Designing a nanobody against a Desulfonatronospira HPt domain

The target is an HPt (histidine phosphotransfer) domain-containing protein from Desulfonatronospira, possibly just one domain of the full protein. The site is an almost entirely helical surface with a mix of hydrophobic, polar and charged side chains.

Target sequence: MDKSQAYLENLDKIFSGDKALILKACQSFIKHSKTYMEIIHEAHRHKNGPELKRIAHSFKASFVMFGDADAQNAACDLEKIGADDKWDNCATKIKNFNDQLQNSIYHIQKILDSKFESI

Starting nanobody: QVQLVESGGGVVQAGGSLRLSCAASGSIDDILIMAWYRQAPGNVRRLVAAIAAEADDTNYEDSVRGRFTISRDNAENTVSLQMNSLKPEDTAIYYCNVPWFDPAPGRIKMSWGQGTQVTVSS

Co-folded model of the target and the binder:
């Protein structure tokens, strides 16, 4: 199954087919992802555990909404780093997270560009 | 589990104002989007306004844009709808809706309030 279609099916299920709310969720994700990624980098630089945990937790919730287990796990890894204050492998986990995030942005943008024609 | 308590409905003259409030209680985490819906008699439930995690990330149905303002208080875990310049066509049952993440089972759950009646007389 195409990942964009799988995302849309999960969003449709959660929001009971409300296209306006699904559209808003997708737009909000795209709009804030770059800023949130900048916050993750800053939290890493300053070893700000509470802030990394908070932002990672927010991303995790978005990925649960999309039904993306791999992205969800990548966010969970960052959340755990922030919670435990153990930074040994953070750069590697951030790279994996960013790879998952860019893939998700691509698929959400496809949904937005289609104006739900494929629904 | 999340429970929603809606308040603030009532009867008001056209041109008047009301403020609806929805307090979420119970075990909630990561409320991403909070929304108000309304259902007029004989019609389907329709989205009125939504607010994402950030306070300035809002969406409004065209007929209420500029008259209604959605806001959230993350500390009190509430969402509010300020309704100004009310019209008879705003008469409906208003419902609060939050899709929320329950970290214990790791799932998104949908929660609806029981509704609060808004009646705008001419």
């Amino acid at each position: 199954m195409d990942k964009s279609q799988a995302y849309l099916e999960n969003l449709d299920k959660i929001f009971s087919g409300d296209k306006a709310l699904i559209l808003k969720a997708c737009q909000s994700f795209i709009k804030h992802s770059k800023t949130y990624m900048e916050i993750i980098h800053e939290a890493h630089r300053h070893k700000n555990g509470p802030e990394l945990k908070r932002i990672a937790h927010s991303f995790k919730a978005s990925f649960v909404m999309f039904g993306d287990a791999d992205a969800q796990n990548a966010a969970c890894d960052l959340e755990k780093i922030g919670a435990d204050d153990k930074w040994d492998n953070c750069a590697t986990k951030i790279k994996n997270f960013n790879d998952q995030l860019q893939n998700s942005i691509y698929h959400i943008q496809k949904i937005l560009d289609s104006k739900f024609e494929s629904i | 589990q999340v429970q929603l308590v809606e308040s603030g409905g009532g009867v008001v003259q056209a041109g008047g104002s009301l403020r609806l409030s929805c307090a979420a209680s119970g075990s909630i985490d990561d409320i991403l989007i909070m929304a108000w819906y309304r259902q007029a008699p004989g019609n389907v439930r329709r989205l009125v306004a939504a607010i994402a995690a950030e306070a300035d990330d809002t969406n409004y149905e065209d007929s209420v844009r500029g008259r209604f303002t959605i806001s959230r208080d993350n500390a009190e875990n509430t969402v509010s709808l300020q309704m100004n310049s009310l019209k008879p066509e705003d008469t409906a049952i208003y419902y609060c809706n939050v899709p929320w993440f329950d970290p214990a089972p790791g799932r998104i759950k949908m929660s609806w309030g029981q509704g609060t009646q808004v009646t705008v007389s001419s």

Both chains are numbered sequentially, with no antibody numbering scheme. Every replacement is in the nanobody, and each variant is built on and compared with the incumbent, the best design so far. All structures and effects here are model predictions, plausible but never measured.

1. Binding by the A55S variant is predicted to fall far behind that of the starting design. Ala55, in CDR2, has no lasting contact with the target, and with serine the model finds no convincing docking arrangement. The contacts do not explain so large a loss from one hydroxyl.

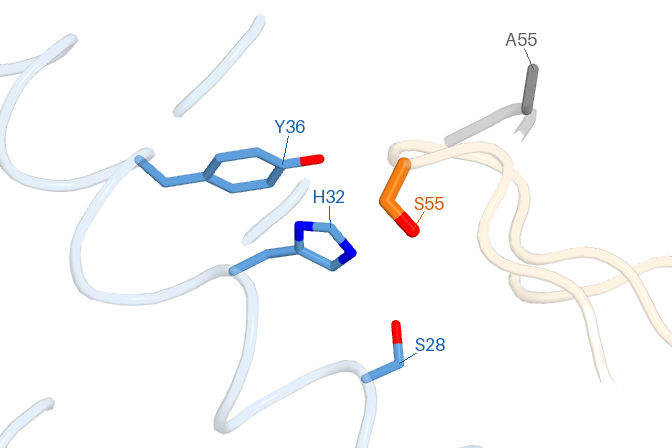
A55S overlaid on the starting pose near target Ser28, His32 and Tyr36, with the old side chain gray, the new one orange and target residues blue. Dashes in these pictures mark polar contacts in a single prediction; only those that persist from model to model count as bonds in the text.

2. With I33Y, the modelled interaction is badly undermined. Ile33, in CDR1, rests against target Ala25, whereas the tyrosine variant has no reliable placement. A long phenolic ring may be too much for a spot occupied by a compact aliphatic side chain.

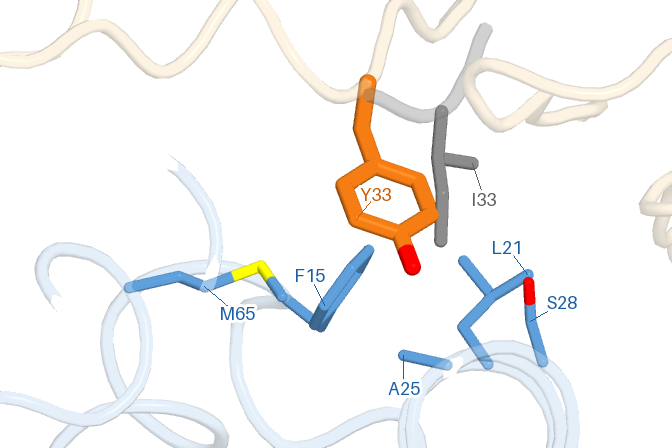
I33Y with target Phe15, Leu21, Ala25, Ser28 and Met65.

3. L32G, D57N and R107E together are expected to leave the complex about as strong, though differently docked. Gly32 gives up leucine's packing on target Ala61 and Met65. Asn57 only grazes target Ser16, where aspartate had a salt bridge to Lys24 and hydrogen bonds to Ser28 and His32. In CDR3, Arg107 merely brushed target Val64, but Glu107 lies against His32 and Tyr36 and hydrogen-bonds to the latter. One set of contacts seems to be traded for another, and the starting design stays.

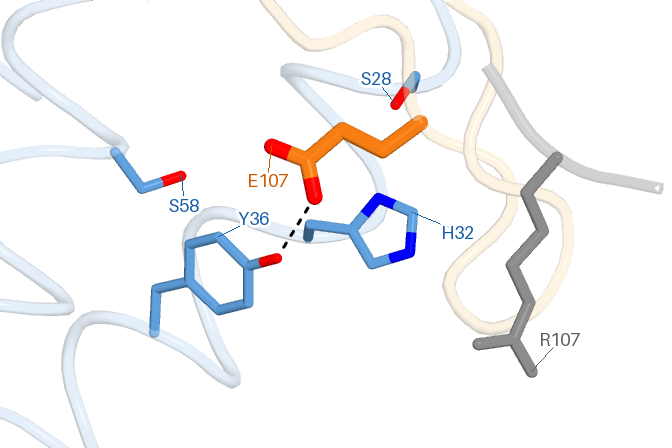
R107E, with the old binder overlaid on the new pose, near target Ser28, His32, Tyr36 and Ser58.

4. Checked in the model, A55S with F101Y and G106N looks like a large upgrade. Ser55 now hydrogen-bonds to target Ser28 and leans on His32. In CDR3, Phe101 touched only target Val64, while Tyr101 also spreads over His57, Lys60 and Ala61, a partly polar patch that should suit a phenol. Asn106 hydrogen-bonds to target Gln72, where glycine just skimmed Val64.

Elsewhere, binder Glu54 gains a hydrogen bond to target Ser58, while binder Asp29 and Leu32 let go of His57 and Met65, respectively. No single replacement can take the credit, and A55S alone fared badly, so context evidently matters. This variant becomes the incumbent.

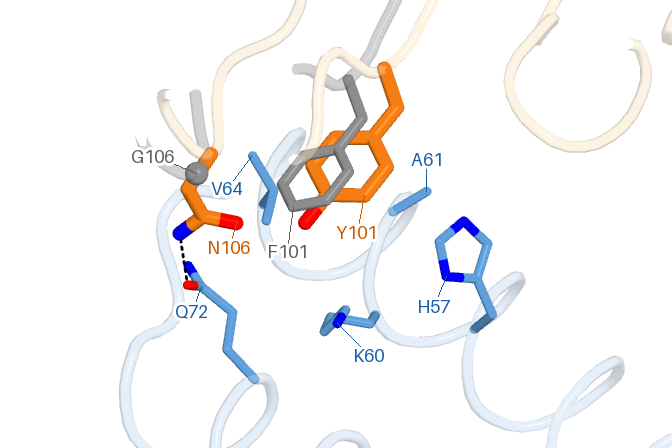
F101Y and G106N with target His57, Lys60, Ala61, Val64 and Gln72.

5. Introduced into the incumbent, D30F, S55A and D57S produce a predicted loss in binding. In CDR1, Phe30 exchanges aspartate's hydrogen bond to target His57 for packing on His57 and Ala61. Ala55 loses serine's hold on target Ser28 and His32. Binder Asp57, which in this incumbent forms a salt bridge with target Lys31, gives way to a serine hydrogen-bonded to Lys24. Binder Met110 also leaves target Phe15. The lost polar pairings probably outweigh the new contacts.

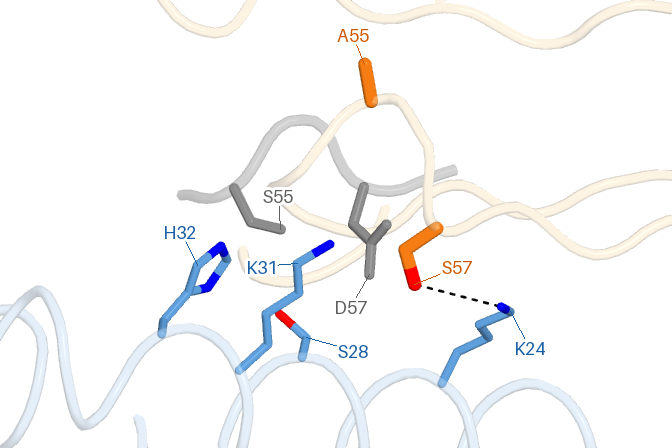
D57S and S55A with target Lys24, Ser28, Lys31 and His32.

6. Binding by the M110K variant is predicted to trail that of the incumbent. Met110, in CDR3, lies against target Phe15, while lysine instead hydrogen-bonds to Ser16 and the Ile14 backbone. Contacts from framework Tyr37 and Leu47 also shift around target Asp18 and Ala20. Hydrogen bonds that must compete with water are probably poor payment for uncovering an aromatic ring.

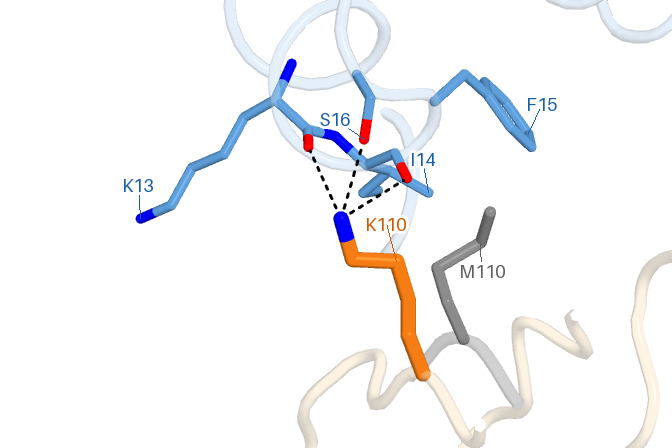
M110K with target Lys13, Ile14, Phe15 and Ser16.

7. With L32I, Y101W and I108V, the computed interaction is severely weakened, and no credible pose remains. Leu32 had only a light touch on target Ala61 and Met65, but Tyr101 covered its broad patch and Ile108, in CDR3, nestled against target Ile14, Val64 and Met65. Tryptophan may crowd the first surface and valine underfill the second, though the effects cannot be separated.

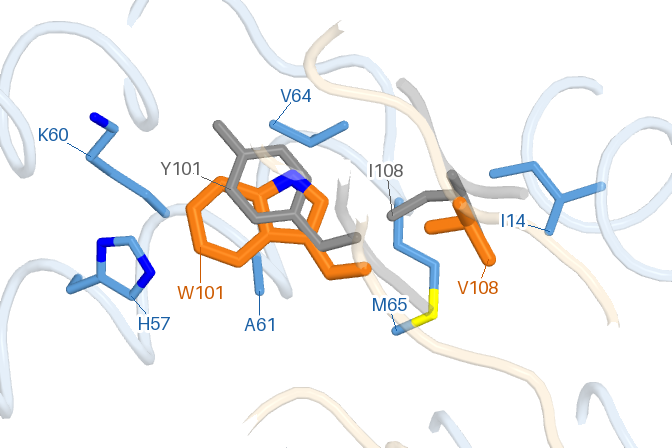
Y101W and I108V with target Ile14, His57, Lys60, Ala61, Val64 and Met65.

8. E54L is expected to leave the strength of the complex essentially unchanged. Glu54, in CDR2, sits against target Tyr36 and hydrogen-bonds to it and to Ser58. Leucine keeps only the packing, which suggests those bonds contribute little net benefit. The incumbent stays.

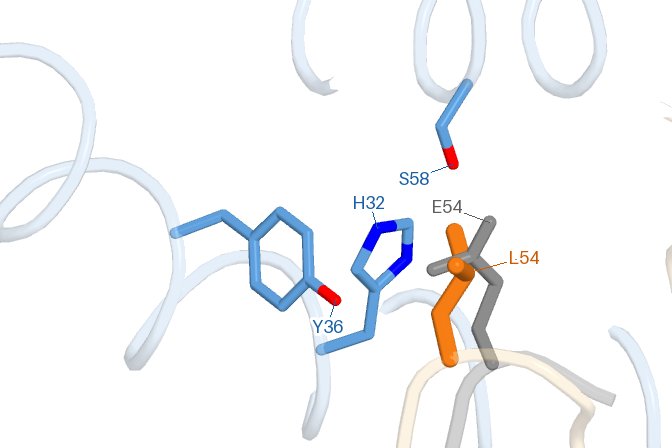
E54L with target His32, Tyr36 and Ser58.

9. Modelled on its own, D57S looks like a major downgrade. Asp57, in CDR2, lies along target Lys31 and pairs with its charge, which serine cannot do, and the docking becomes uncertain. The salt bridge probably helps locate this loop. Still, Ser57 did dock in variant 5, so the size of the penalty depends on the accompanying changes.

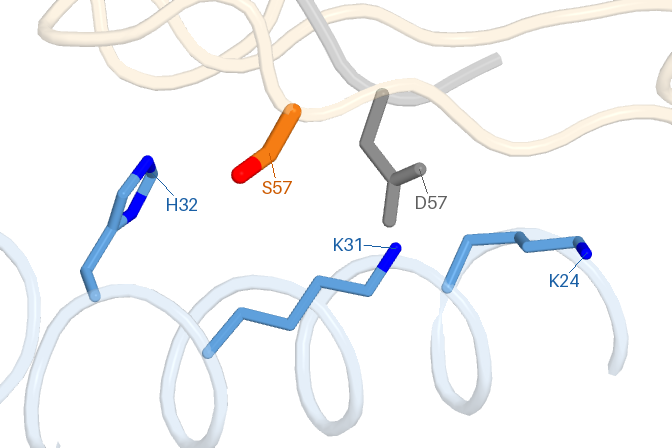
D57S with target Lys24, Lys31 and His32.

10. Placed in the incumbent, I108R produces a steep loss in predicted binding, with no dependable pose. Isoleucine fits among target Ile14, Val64 and Met65, all hydrophobic. Arginine would bring a long, strongly hydrated side chain into that cluster with no obvious partner for its charge.

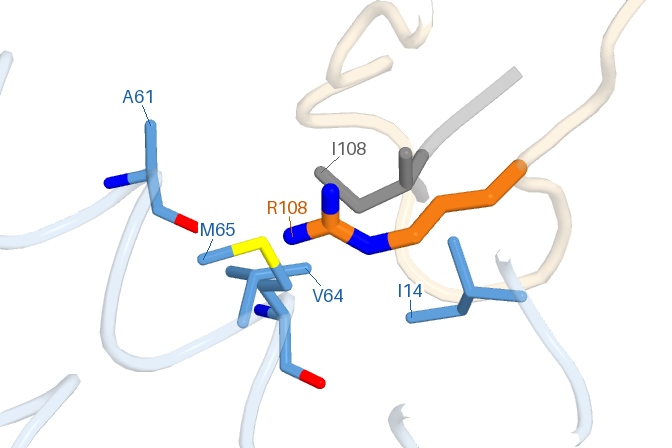
I108R overlaid on the incumbent's pose near target Ile14, Ala61, Val64 and Met65.

11. Binding by the Y101R variant is expected to lag far behind that of the incumbent. The tyrosine ring covers target His57, Lys60, Ala61 and Val64, and the arginine variant fails to settle on the target. Likely reasons are the loss of that rigid ring and a positive charge placed near Lys60.

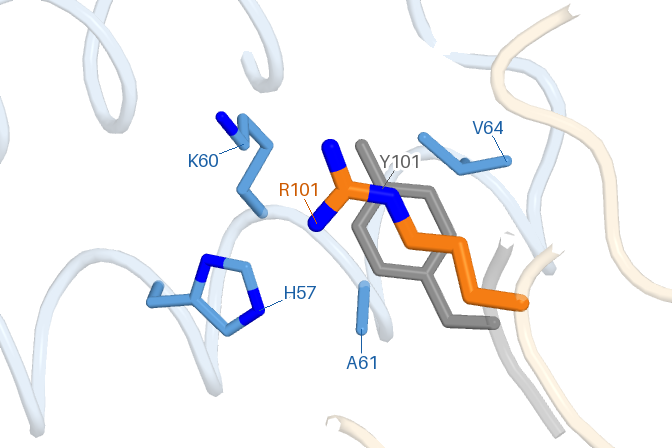
Y101R overlaid on the incumbent's pose near target His57, Lys60, Ala61 and Val64.

12. With D30E, the predicted interaction is reinforced. Asp30 hydrogen-bonds to target His57, whereas the longer glutamate lies across His57, Ser58 and Ala61. Binder Asp29 recovers its hydrogen bond and packing with His57, and binder Ile33 reaches target Lys24. In exchange, Glu54 loses its bond to Ser58 and Tyr101 slips off His57. The extra methylene seems to let both CDR1 acids engage the helix, and this variant becomes the incumbent.

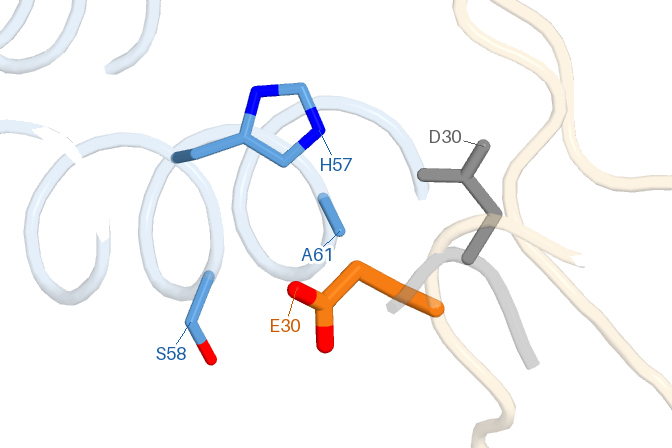
D30E with target His57, Ser58 and Ala61.

13. L32Y, N59S and Y101D together are expected to weaken the complex greatly, leaving no trustworthy placement. Leu32 only brushed target Met65, and Asn59, in CDR2, only brushed Ala20 and Lys24. Tyr101 had real contact with target Lys60, Ala61 and Val64, so swapping its ring for a small acid is the likeliest cause, although added bulk at binder position 32 could contribute.

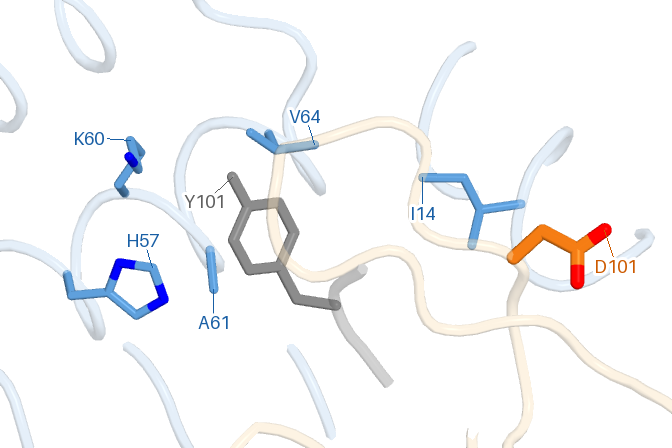
Y101D overlaid on the incumbent's pose near target His57, Lys60, Ala61 and Val64.

14. Checked computationally, D29T with Y101F and I108F looks like a severe downgrade, without a well-defined complex. Threonine removes the carboxylate that bonds to target His57, Phe101 lacks the tyrosine hydroxyl, and Phe108 brings a wide ring to target Ile14, Val64 and Met65. The starting design docked with Phe101, so I would suspect the other two first.

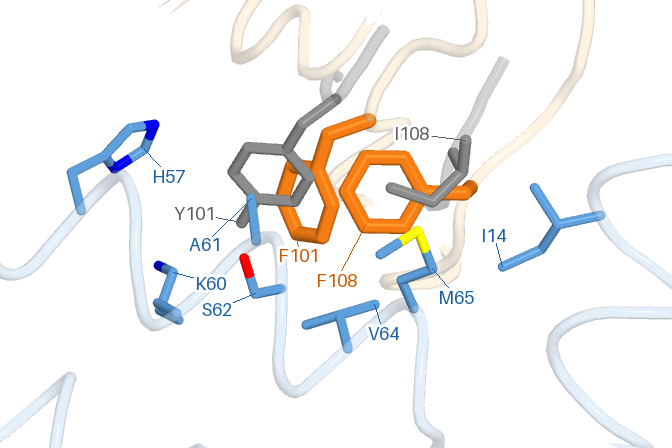
I108F and Y101F with target Ile14, His57, Lys60, Ala61, Val64 and Met65.

15. Introduced into the incumbent, L32M produces no net change in predicted binding. Leucine, in CDR1, only grazes target Met65, while the more flexible methionine settles against both Ala61 and Met65. The added contact apparently buys little, and Leu32 is kept.

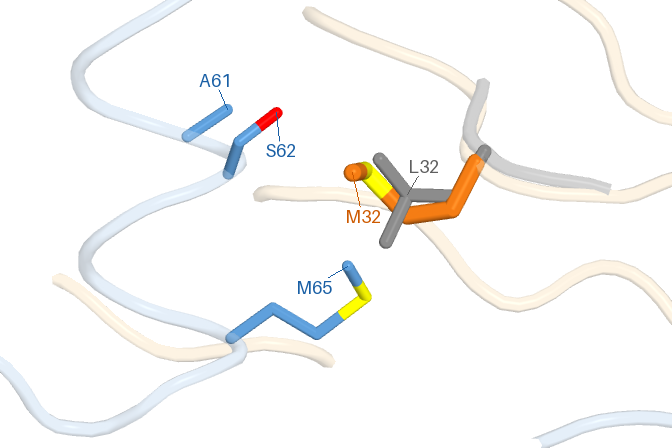
L32M with target Ala61, Ser62 and Met65.

16. Binding by the A52F variant is predicted to fall short of the incumbent's. Ala52, in CDR2, touches target Lys24, and phenylalanine extends that to Leu21 and Ala25. Binder Leu32 also gains packing on Met65. However, binder Ile33 loses target Lys24 and Ala25, and framework Tyr37 loses its hydrogen bond to target Asp18. The ring seems to win its contacts by displacing useful ones.

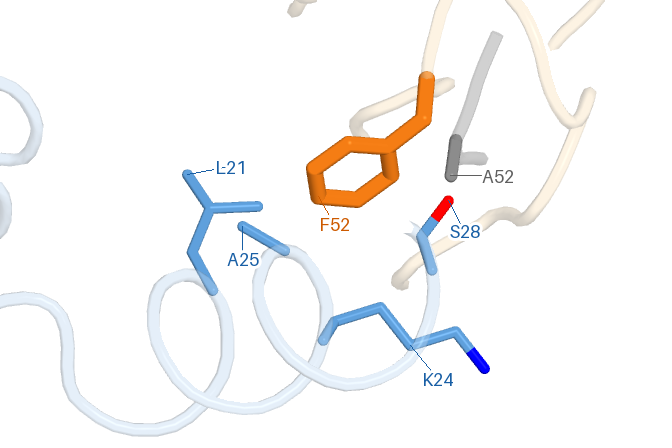
A52F with target Leu21, Lys24, Ala25 and Ser28.

17. With D29Y, N106K and I108L, the modelled interaction is sharply undermined and no clear pose emerges. The replacements alter Asp29's hydrogen bond to target His57, Asn106's to Gln72, and the branching of the side chain that meets Ile14, Val64 and Met65. With three separate contact points disturbed, none can be singled out.

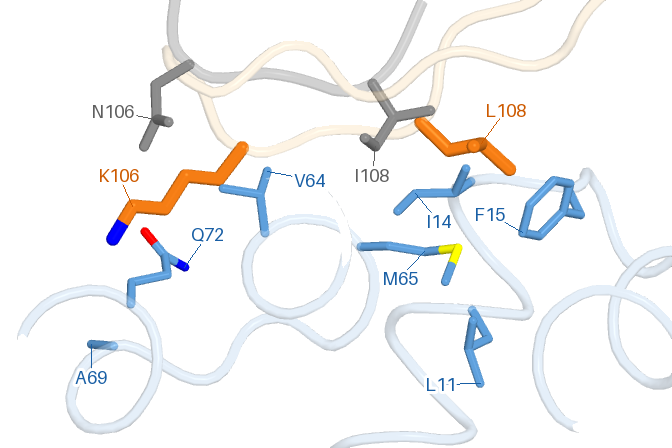
I108L and N106K overlaid on the incumbent's pose near target Ile14, Val64, Met65 and Gln72.

18. E54A is expected to strengthen the complex. Alanine gives up glutamate's hydrogen bond to target Tyr36 but still sits against His32 and Tyr36. Binder Glu30 trades its packing on target His57 for a hydrogen bond to Ser58, and binder Asn59 closes on target Lys24. Since leucine here made no difference, the gain probably owes more to small size than to removing the charge. E54A is kept.

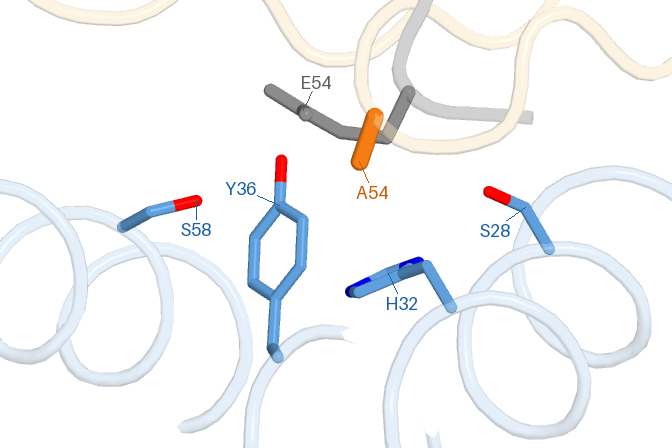
E54A with target Ser28, His32, Tyr36 and Ser58.

Variant 18 is the best design overall, carrying D30E, E54A, A55S, F101Y and G106N. It is predicted to bind far better than the starting nanobody, with a confidently modelled interface.

Final nanobody: QVQLVESGGGVVQAGGSLRLSCAASGSIDEILIMAWYRQAPGNVRRLVAAIAAASDDTNYEDSVRGRFTISRDNAENTVSLQMNSLKPEDTAIYYCNVPWYDPAPNRIKMSWGQGTQVTVSS

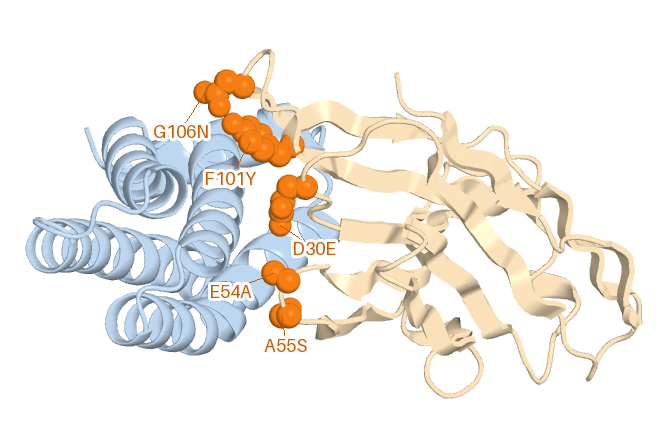
The final complex, with the target pale blue, the nanobody pale orange and side chains that differ from the start as orange spheres.

The predictions favor hydrophobic contacts bordered by specific polar pairings. In CDR3, that means isoleucine at 108 against target Ile14, Val64 and Met65, methionine at 110 on Phe15, and tyrosine at 101 across His57, Lys60, Ala61 and Val64. In CDR1, a compact aliphatic residue at 33 covers target Phe15, Leu21 and Ala25, while Asp29 bonds to target His57 and the longer Glu30 to Ser58.

In CDR2, the model prefers small side chains at 52, facing target Lys24, and at 54, facing His32 and Tyr36, with an acid at 57 to pair with Lys31. Binder Ser55 and Asn106 bond to target Ser28 and Gln72, but their support comes from combined replacements, and serine alone was unfavorable. Framework Tyr37 and Leu47 complete the interface at target Asp18, Ala20 and Leu21.

The predictions argue against positive charges at binder positions 101, 108 and 110, aromatic bulk at 33 and 52, and loss of the acid at 57 in this pose. Extra contacts appear to help only when the neighboring residues keep their fit.